Side-chain swaps in a nanobody against profilin

The target is profilin from Heteroscleromorpha.

Target sequence: MSISKKEKWQRYVDDALLKTEQVTMAAIHGLDGEAWATSDGFNVTTEQVAKLVTCITGDTTTLKKSGIKVGNRSYILLRDDPGRSVYGRKGADSGVCVVKTKRALLIGVYGVGVQPGNCNAVMEKMADYLIEHGL

Starting nanobody, numbered sequentially along the chain: QVQLVESGGGLVRPGGSLRLSCAASGSISDLWLAGWYRQAPGKQRELVARIFNGDITKYADSVKGRFTISRDNAKNAVYLQMNSLKPEDTAVYYCNAFDLRRLVADYWGQGTQVTVSS

Modelled complex:
């Protein structure tokens, strides 16, 4: 039985990212900003995705001033890996990981009870998998 | 076809130990999230332990400190060391895994019986 392309992307969010319990909400967007999958209530906009893609591929200095904004959440830029990812935090126990692949932008947030390194590891490992498969 | 095969179940006295093994056959290439569930007669299947990437684990409250989940990525195998077993641990134990590459529903083994009885 085949499943739709949209259903496949939603399984990456629900069954691979959220099921680890190291990512509280997640979204996967095409680099053009189009949402391919998102968890309930996590509404990352096309404009937010476009800014993140531009910053990750170019200069993250803007994010130092504006923060990382995804949906109605804003995070202080903690560090970046040029061309690949940016990480942010909000307070002591909340944060965001944004990772770019060849065709997608992966966005995951975590909150209380999650170690920041665990969320980052899940998101980065997903990105590695997608890149290995041309995505 | 991928199959998960559990082994290591059996009859043990309270306070004893068992080690369950789960081996994947076939073409599982990217075991993403794996775990153990159990089902006692008349009850719903419940999570016992789950593991991601060899070091990120979750345990049911009822087994914390007594059970340890681990995995061997080279063998594509998952283990459950069960210590200080109690009668309430009696159940059929099922191995479960999600293969990221296939995105098909979770793979389940056929189960192995664990009985803790005097």
């Amino acid at each position: 039985m085949s499943i739709s392309k949209k259903e496949k992307w939603q399984r990456y969010v629900d069954d691979a990212l959220l099921k680890t319990e190291q990512v509280t909400m997640a979204a996967i967007h095409g680099l053009d900003g189009e949402a391919w999958a998102t968890s309930d209530g996590f509404n990352v906009t096309t404009e937010q995705v476009a800014k993140l893609v531009t910053c990750i591929t170019g200069d993250t200095t803007t994010l130092k001033k504006s923060g990382i904004k995804v949906g109605n959440r804003s995070y202080i830029l903690l560090r970046d890996d040029p061309g690949r990812s940016v990480y942010g935090r909000k307070g002591a126990d909340s944060g965001v990981c944004v990772v770019k692949t060849k065709r997608a932008l992966l966005i995951g947030v975590y909150g209380v009870g999650v170690q920041p390194g665990n969320c980052n590891a899940v998101m980065e490992k997903m990105a590695d998998y997608l890149i290995e498969h041309g995505l | 076809q991928v199959q998960l095969v559990e082994s290591g179940g059996g009859l043990v006295r309270p306070g004893g130990s068992l080690r369950l093994s789960c081996a994947a056959s076939g073409s599982i290439s990217d075991l993403w999230l794996a775990g153990w569930y159990r089902q006692a007669p008349g009850k719903q299947r419940e999570l016992v332990a789950r593991i991601f990437n060899g070091d990120i684990t979750k345990y049911a409250d009822s087994v914390k400190g007594r059970f340890t989940i681990s995995r061997d990525n080279a063998k594509n195998a998952v283990y459950l060391q069960m210590n200080s077993l109690k009668p309430e641990d009696t159940a059929v134990y099922y191995c479960n895994a999600f293969d990221l590459r296939r995105l098909v529903a979770d793979y389940w083994g056929q189960g192995t019986q664990v009985t803790v009885s005097s």

All structures and changes in binding described here are computed predictions, and none has been confirmed by measurement.

N53Y+N96E seems to diminish predicted affinity sharply relative to the starting design. The binder's Asn53, in the CDR2 loop, rests against target Lys125, while Asn96 in CDR3 has no consistent contact. The variant cannot be placed on profilin with confidence, so it is unclear whether the bulky ring or the new negative charge is responsible. The starting design remains the running best.

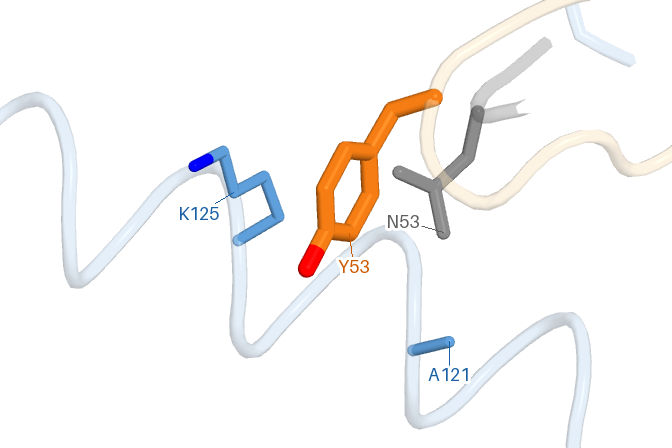
N53Y near target Ala121 and Lys125, with the old side chain in gray, the new one in orange and target residues in blue. Only one of the repeated predictions is pictured each time, with dashes for its possible hydrogen bonds; the description keeps to bonds found in a majority of the models.

The pair W32E+F52Q is predicted to underperform the running best by a wide margin. The binder's Trp32, in CDR1, lies against target Ala16, Lys125 and Met126 and hydrogen-bonds to the Ala16 backbone. Its Phe52, in CDR2, covers target Val122 and Lys125. No reliable binding mode emerges after the swaps, plausibly because flexible polar side chains are poor substitutes for aromatic rings on this largely nonpolar patch.

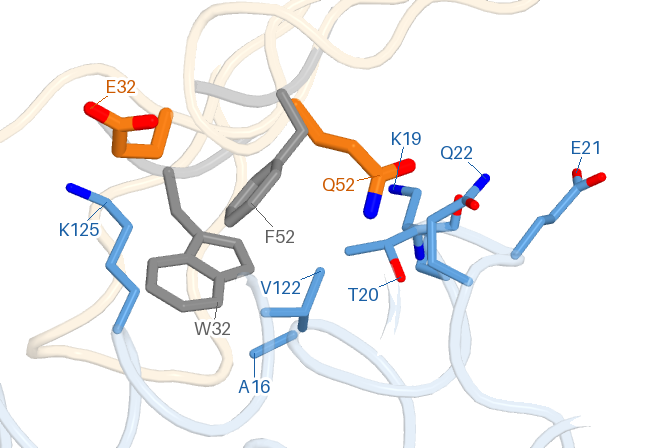
W32E+F52Q laid onto the earlier pose, near target Ala16, Val122 and Lys125.

In the N53I+I56F variant, modelled recognition of the target is much poorer. Both swaps fall in CDR2, where Asn53 touches target Lys125 and Ile56 sits against target Gln22 and Asn118. The variant's position is uncertain, so its contacts offer no explanation, though these polar neighbours may have little use for extra hydrophobic bulk.

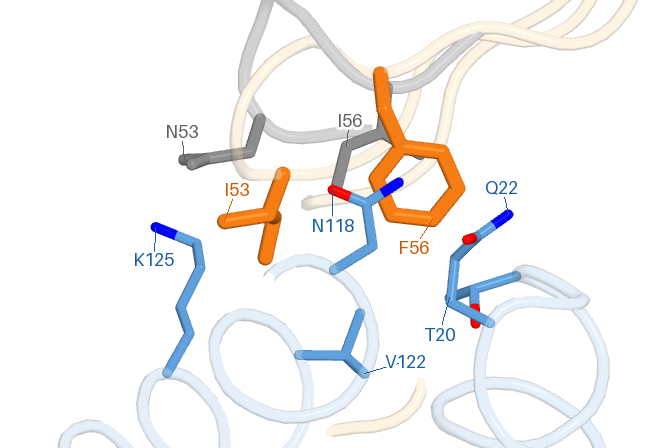
N53I+I56F laid onto the earlier pose, near target Gln22, Asn118 and Lys125.

If the binder takes on L103P+D106N, its engagement with the target is expected to stay about the same. In CDR3, proline keeps Leu103's contact with target Lys8 and leans on Arg11, but gives up the Tyr12 contact and a backbone hydrogen bond to Arg11. The binder's Val104 picks up both. Neutral Asn106 loses the salt bridge to target Lys19, which binder Phe98 now touches. The losses and gains appear to cancel, and the swaps are not kept.

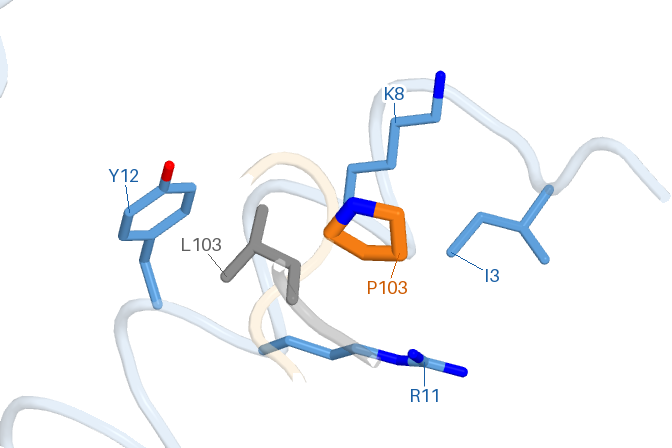
L103P beside target Ile3, Lys8, Arg11 and Tyr12.

Predicted affinity after R50S+R101N is greatly reduced. The binder's Arg50, in CDR2, forms a salt bridge with target Glu21 and a hydrogen bond to the Lys19 backbone. Its Arg101, in CDR3, lies against target Tyr129 and hydrogen-bonds to His133. The shorter, uncharged replacements probably cannot span these gaps, although there is no dependable model of the new complex to check.

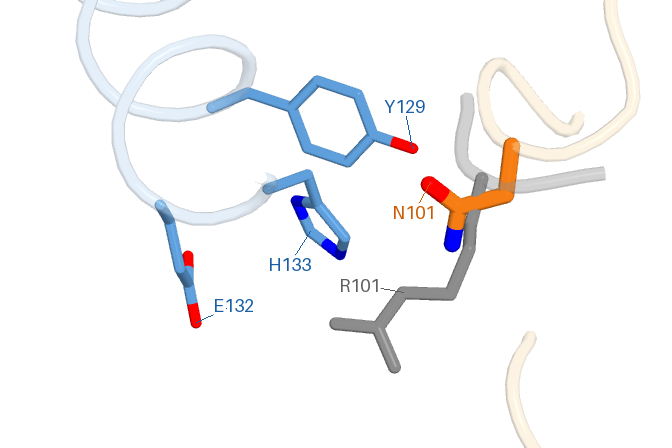
R101N laid onto the earlier pose, near target Tyr129, Glu132 and His133.

K58N+V104I seems to enhance computed affinity. In CDR2, Asn58 gives up lysine's salt bridge with target Glu21, but stays against that residue and adds a hydrogen bond to the target's Thr20 backbone. In CDR3, Val104 only grazes target Arg11, whereas Ile104 makes a backbone hydrogen bond to it. Binder Phe98 also gains contact with target Ala16. A closer fit may outweigh the lost charge pair, though neither swap can be credited alone. This variant becomes the running best.

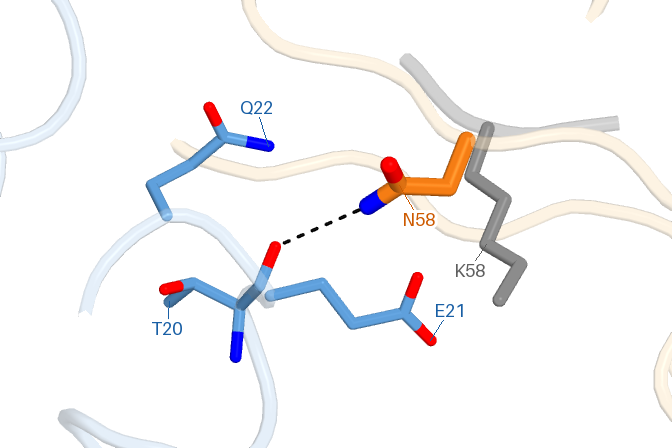
K58N beside target Thr20, Glu21 and Gln22.

Set against the new running best, R50I+N53R is predicted to fall far short. The binder's Ile50 touches target Thr20 but cannot reproduce arginine's bonds to Glu21 and the Lys19 backbone. Binder Asn53 hydrogen-bonds to target Lys125 in the running best, while Arg53 hardly meets it, perhaps because like charges repel. New hydrogen bonds from binder Asn58 to target Glu21 and from binder Asn96 to target Lys19 apparently do not compensate.

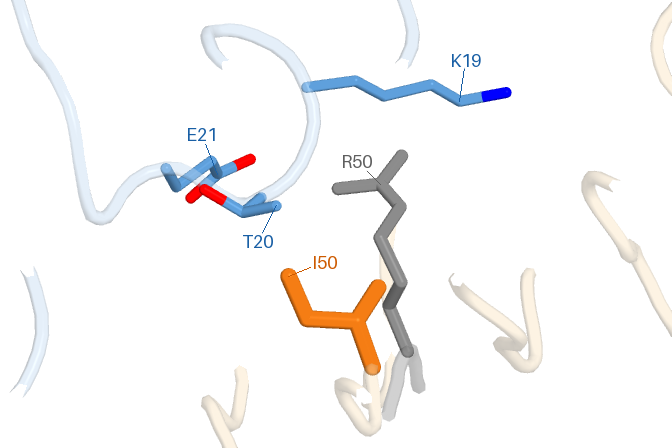
R50I beside target Lys19, Thr20 and Glu21.

In the L33T+A34L variant, predicted recognition of the target is better. In CDR1, Leu33 rests on target Lys19 and Thr20, while the smaller threonine only brushes Thr20. Binder position 34 makes no lasting contact as either alanine or leucine. The contacts do not explain the gain, although Leu34 might help shape the loop from within. Both swaps are carried forward.

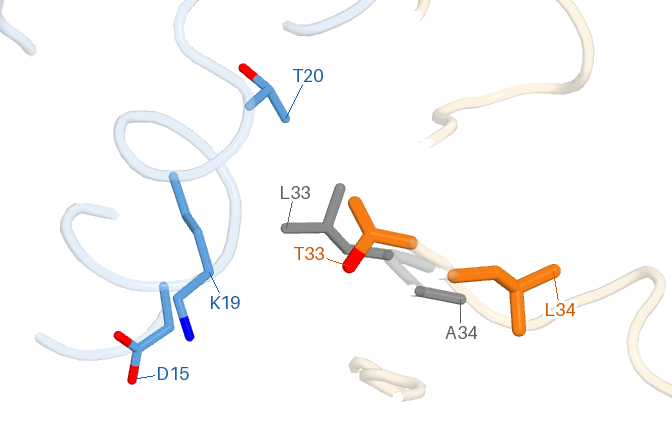
L33T+A34L near target Asp15, Lys19 and Thr20.

If the binder takes on T33V+F52M, its engagement is expected to be severely impaired. Its Thr33 has little contact to lose, but Phe52 now lies against target Thr20, Val122 and Lys125. The variant finds no convincing placement. Losing the flat, rigid ring is a plausible cause, which would mean hydrophobicity alone is not enough at 52, but the valine may contribute too.

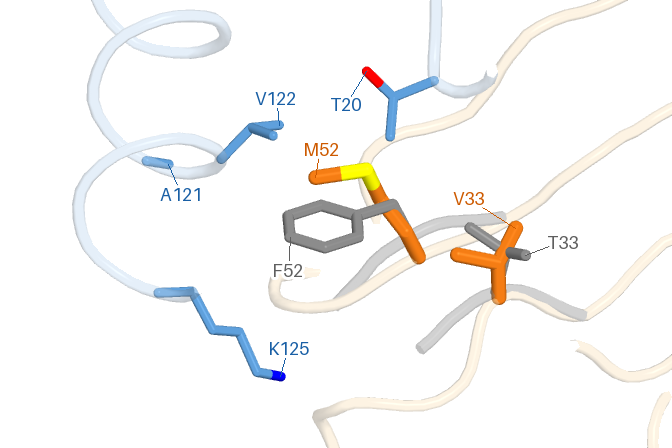
T33V+F52M laid onto the earlier pose, near target Thr20, Val122 and Lys125.

Computed affinity after N53S+L100A is much lower. The binder's Leu100, in CDR3, nestles among target Tyr12, Met126 and Tyr129, and its Asn53 hydrogen-bonds to target Lys125. Alanine is probably too small to cover that hydrophobic patch, and serine may be too short to keep the bond. The modelled complex is too uncertain to confirm either idea.

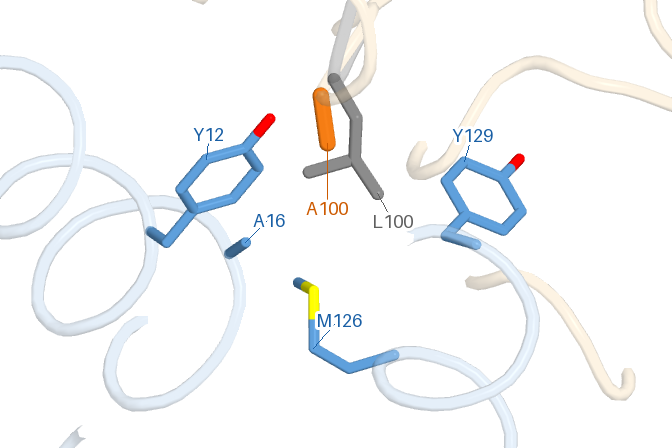
L100A beside target Tyr12, Ala16, Met126 and Tyr129.

T33L+G54E appears to raise predicted affinity. Restoring leucine at binder position 33 recovers the packing against target Lys19 and Thr20, while binder Phe52 and Asn58 lose their contacts with Thr20. Glu54, in CDR2, has no stable partner on the target, and neither does the glycine it replaces. Since both removing and restoring Leu33 accompany gains, the companion swaps may matter in ways the contacts do not show. This variant becomes the running best.

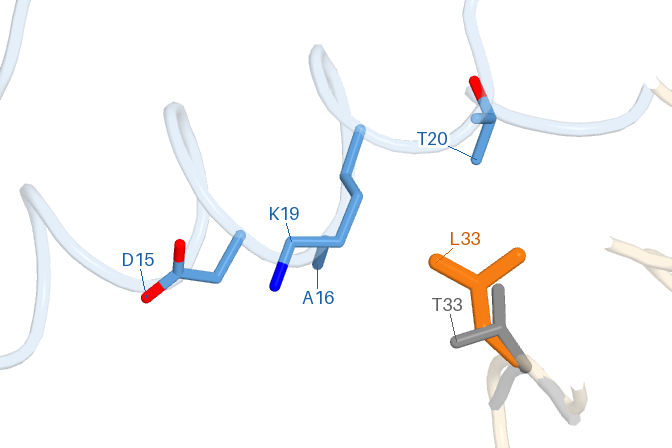
T33L beside target Asp15, Ala16, Lys19 and Thr20.

The combination R50E+I104D is predicted to trail the running best badly. Glutamate at binder position 50 replaces the salt bridge partner of target Glu21 with a like charge. The binder's Ile104 only skims target Met1, Ile3 and Arg11, so the charge reversal is the likelier cause. That remains an inference, as the variant has no well-defined binding mode.

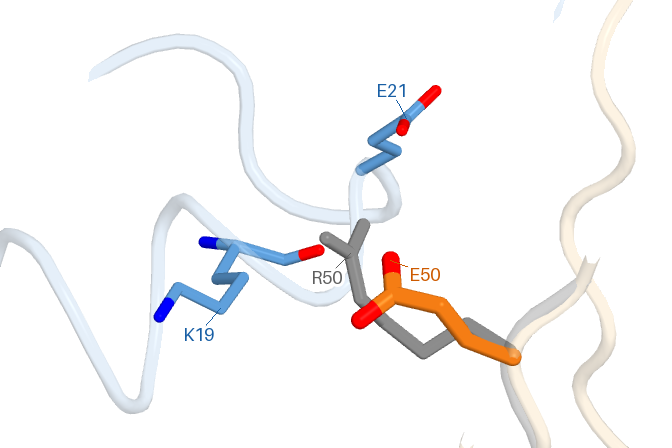
R50E laid onto the earlier pose, near target Lys19 and Glu21.

In the L100D+R101I variant, modelled recognition is far poorer. The binder's Asp100 touches and hydrogen-bonds to target Tyr129 but loses leucine's contacts with Tyr12 and Met126. Its Ile101 stays on target Tyr129 and adds packing and a backbone hydrogen bond with Tyr12. Nearby, binder Ile104 gains packing, while Leu103 loses its contact with target Lys8 and its bond to Arg11. Binder Leu33 also leaves target Thr20. The new contacts probably cannot offset placing a charge at a hydrophobic patch.

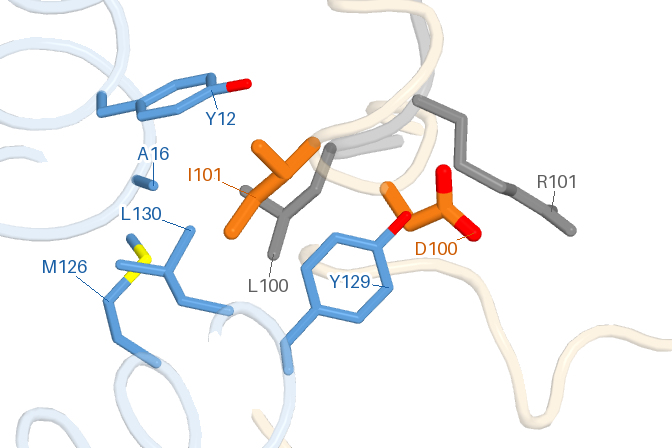
L100D+R101I beside target Tyr12, Met126 and Tyr129.

If the binder takes on F52N+L103E, its engagement is expected to be much weaker. Its Phe52 covers target Val122 and Lys125, and its Leu103 lies along target Lys8, Arg11 and Tyr12. Glutamate might look suited to those two positive residues, yet no trustworthy complex results. Lost nonpolar packing at either site could be the reason.

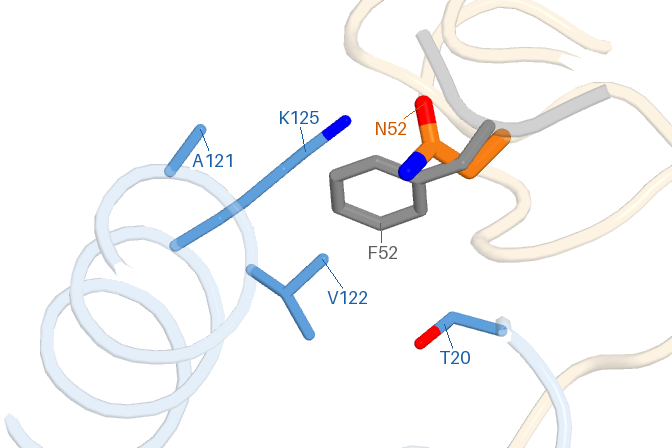
F52N laid onto the earlier pose, near target Ala121, Val122 and Lys125.

Predicted affinity after F98N+D106Q is essentially unchanged. In CDR3, Phe98's packing against target Asp15 and Ala16 gives way to an asparagine that touches and hydrogen-bonds to target Lys19. This may make up for Asp106's lost salt bridge to the same lysine, which Gln106 scarcely reaches. Binder Trp32 and Leu100 also gain contacts, while Leu103 loses touch with target Tyr12. The swaps are not kept.

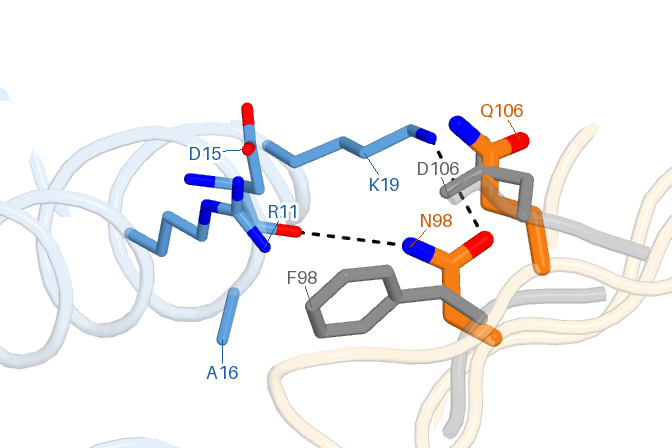
F98N+D106Q beside target Arg11, Asp15, Ala16 and Lys19.

The best design overall carries A34L+G54E+K58N+V104I, with position 33 back at its original leucine. It is predicted to bind far better than the starting nanobody, and its interface is modelled with confidence.

Final sequence: QVQLVESGGGLVRPGGSLRLSCAASGSISDLWLLGWYRQAPGKQRELVARIFNEDITNYADSVKGRFTISRDNAKNAVYLQMNSLKPEDTAVYYCNAFDLRRLIADYWGQGTQVTVSS

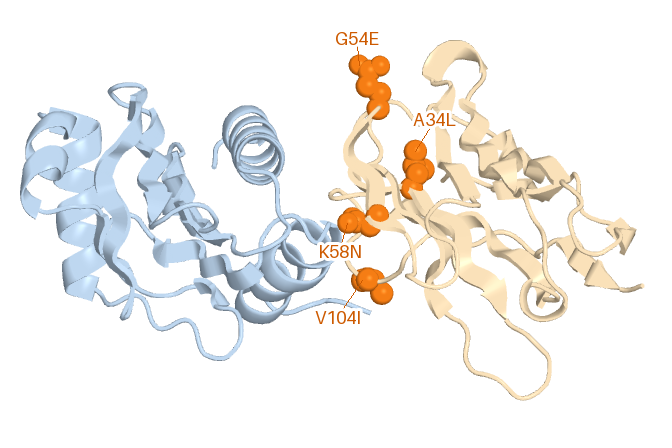
The whole final complex, with the target in pale blue, the binder in pale orange and side chains that differ from the start as orange spheres.

The predictions favor a binder that covers profilin's helices with large hydrophobic side chains. That means aromatic Trp32 and Phe52 over target Ala16, Val122, Lys125 and Met126, and Leu100 against target Tyr12, Met126 and Tyr129. They also favor a long, positive Arg50 to pair with target Glu21 and the Lys19 backbone, and a compact, polar Asn53 beside target Lys125. Every variant that alters one of these binder positions fares far worse, although the swaps come in pairs and no single effect is isolated. The same caution applies to the binder's Ile56 and Arg101, which change only alongside one of them.

There is more freedom at binder positions 33, 98, 103 and 106, and the salt bridge to target Lys19 appears dispensable. The predicted gains come with Asn58 and Ile104 together, and with Leu34 and Glu54, which make no steady contact with the target. The changes to avoid are replacing the rings at 32 and 52, shrinking or charging Leu100, and removing or reversing the positive charge at 50.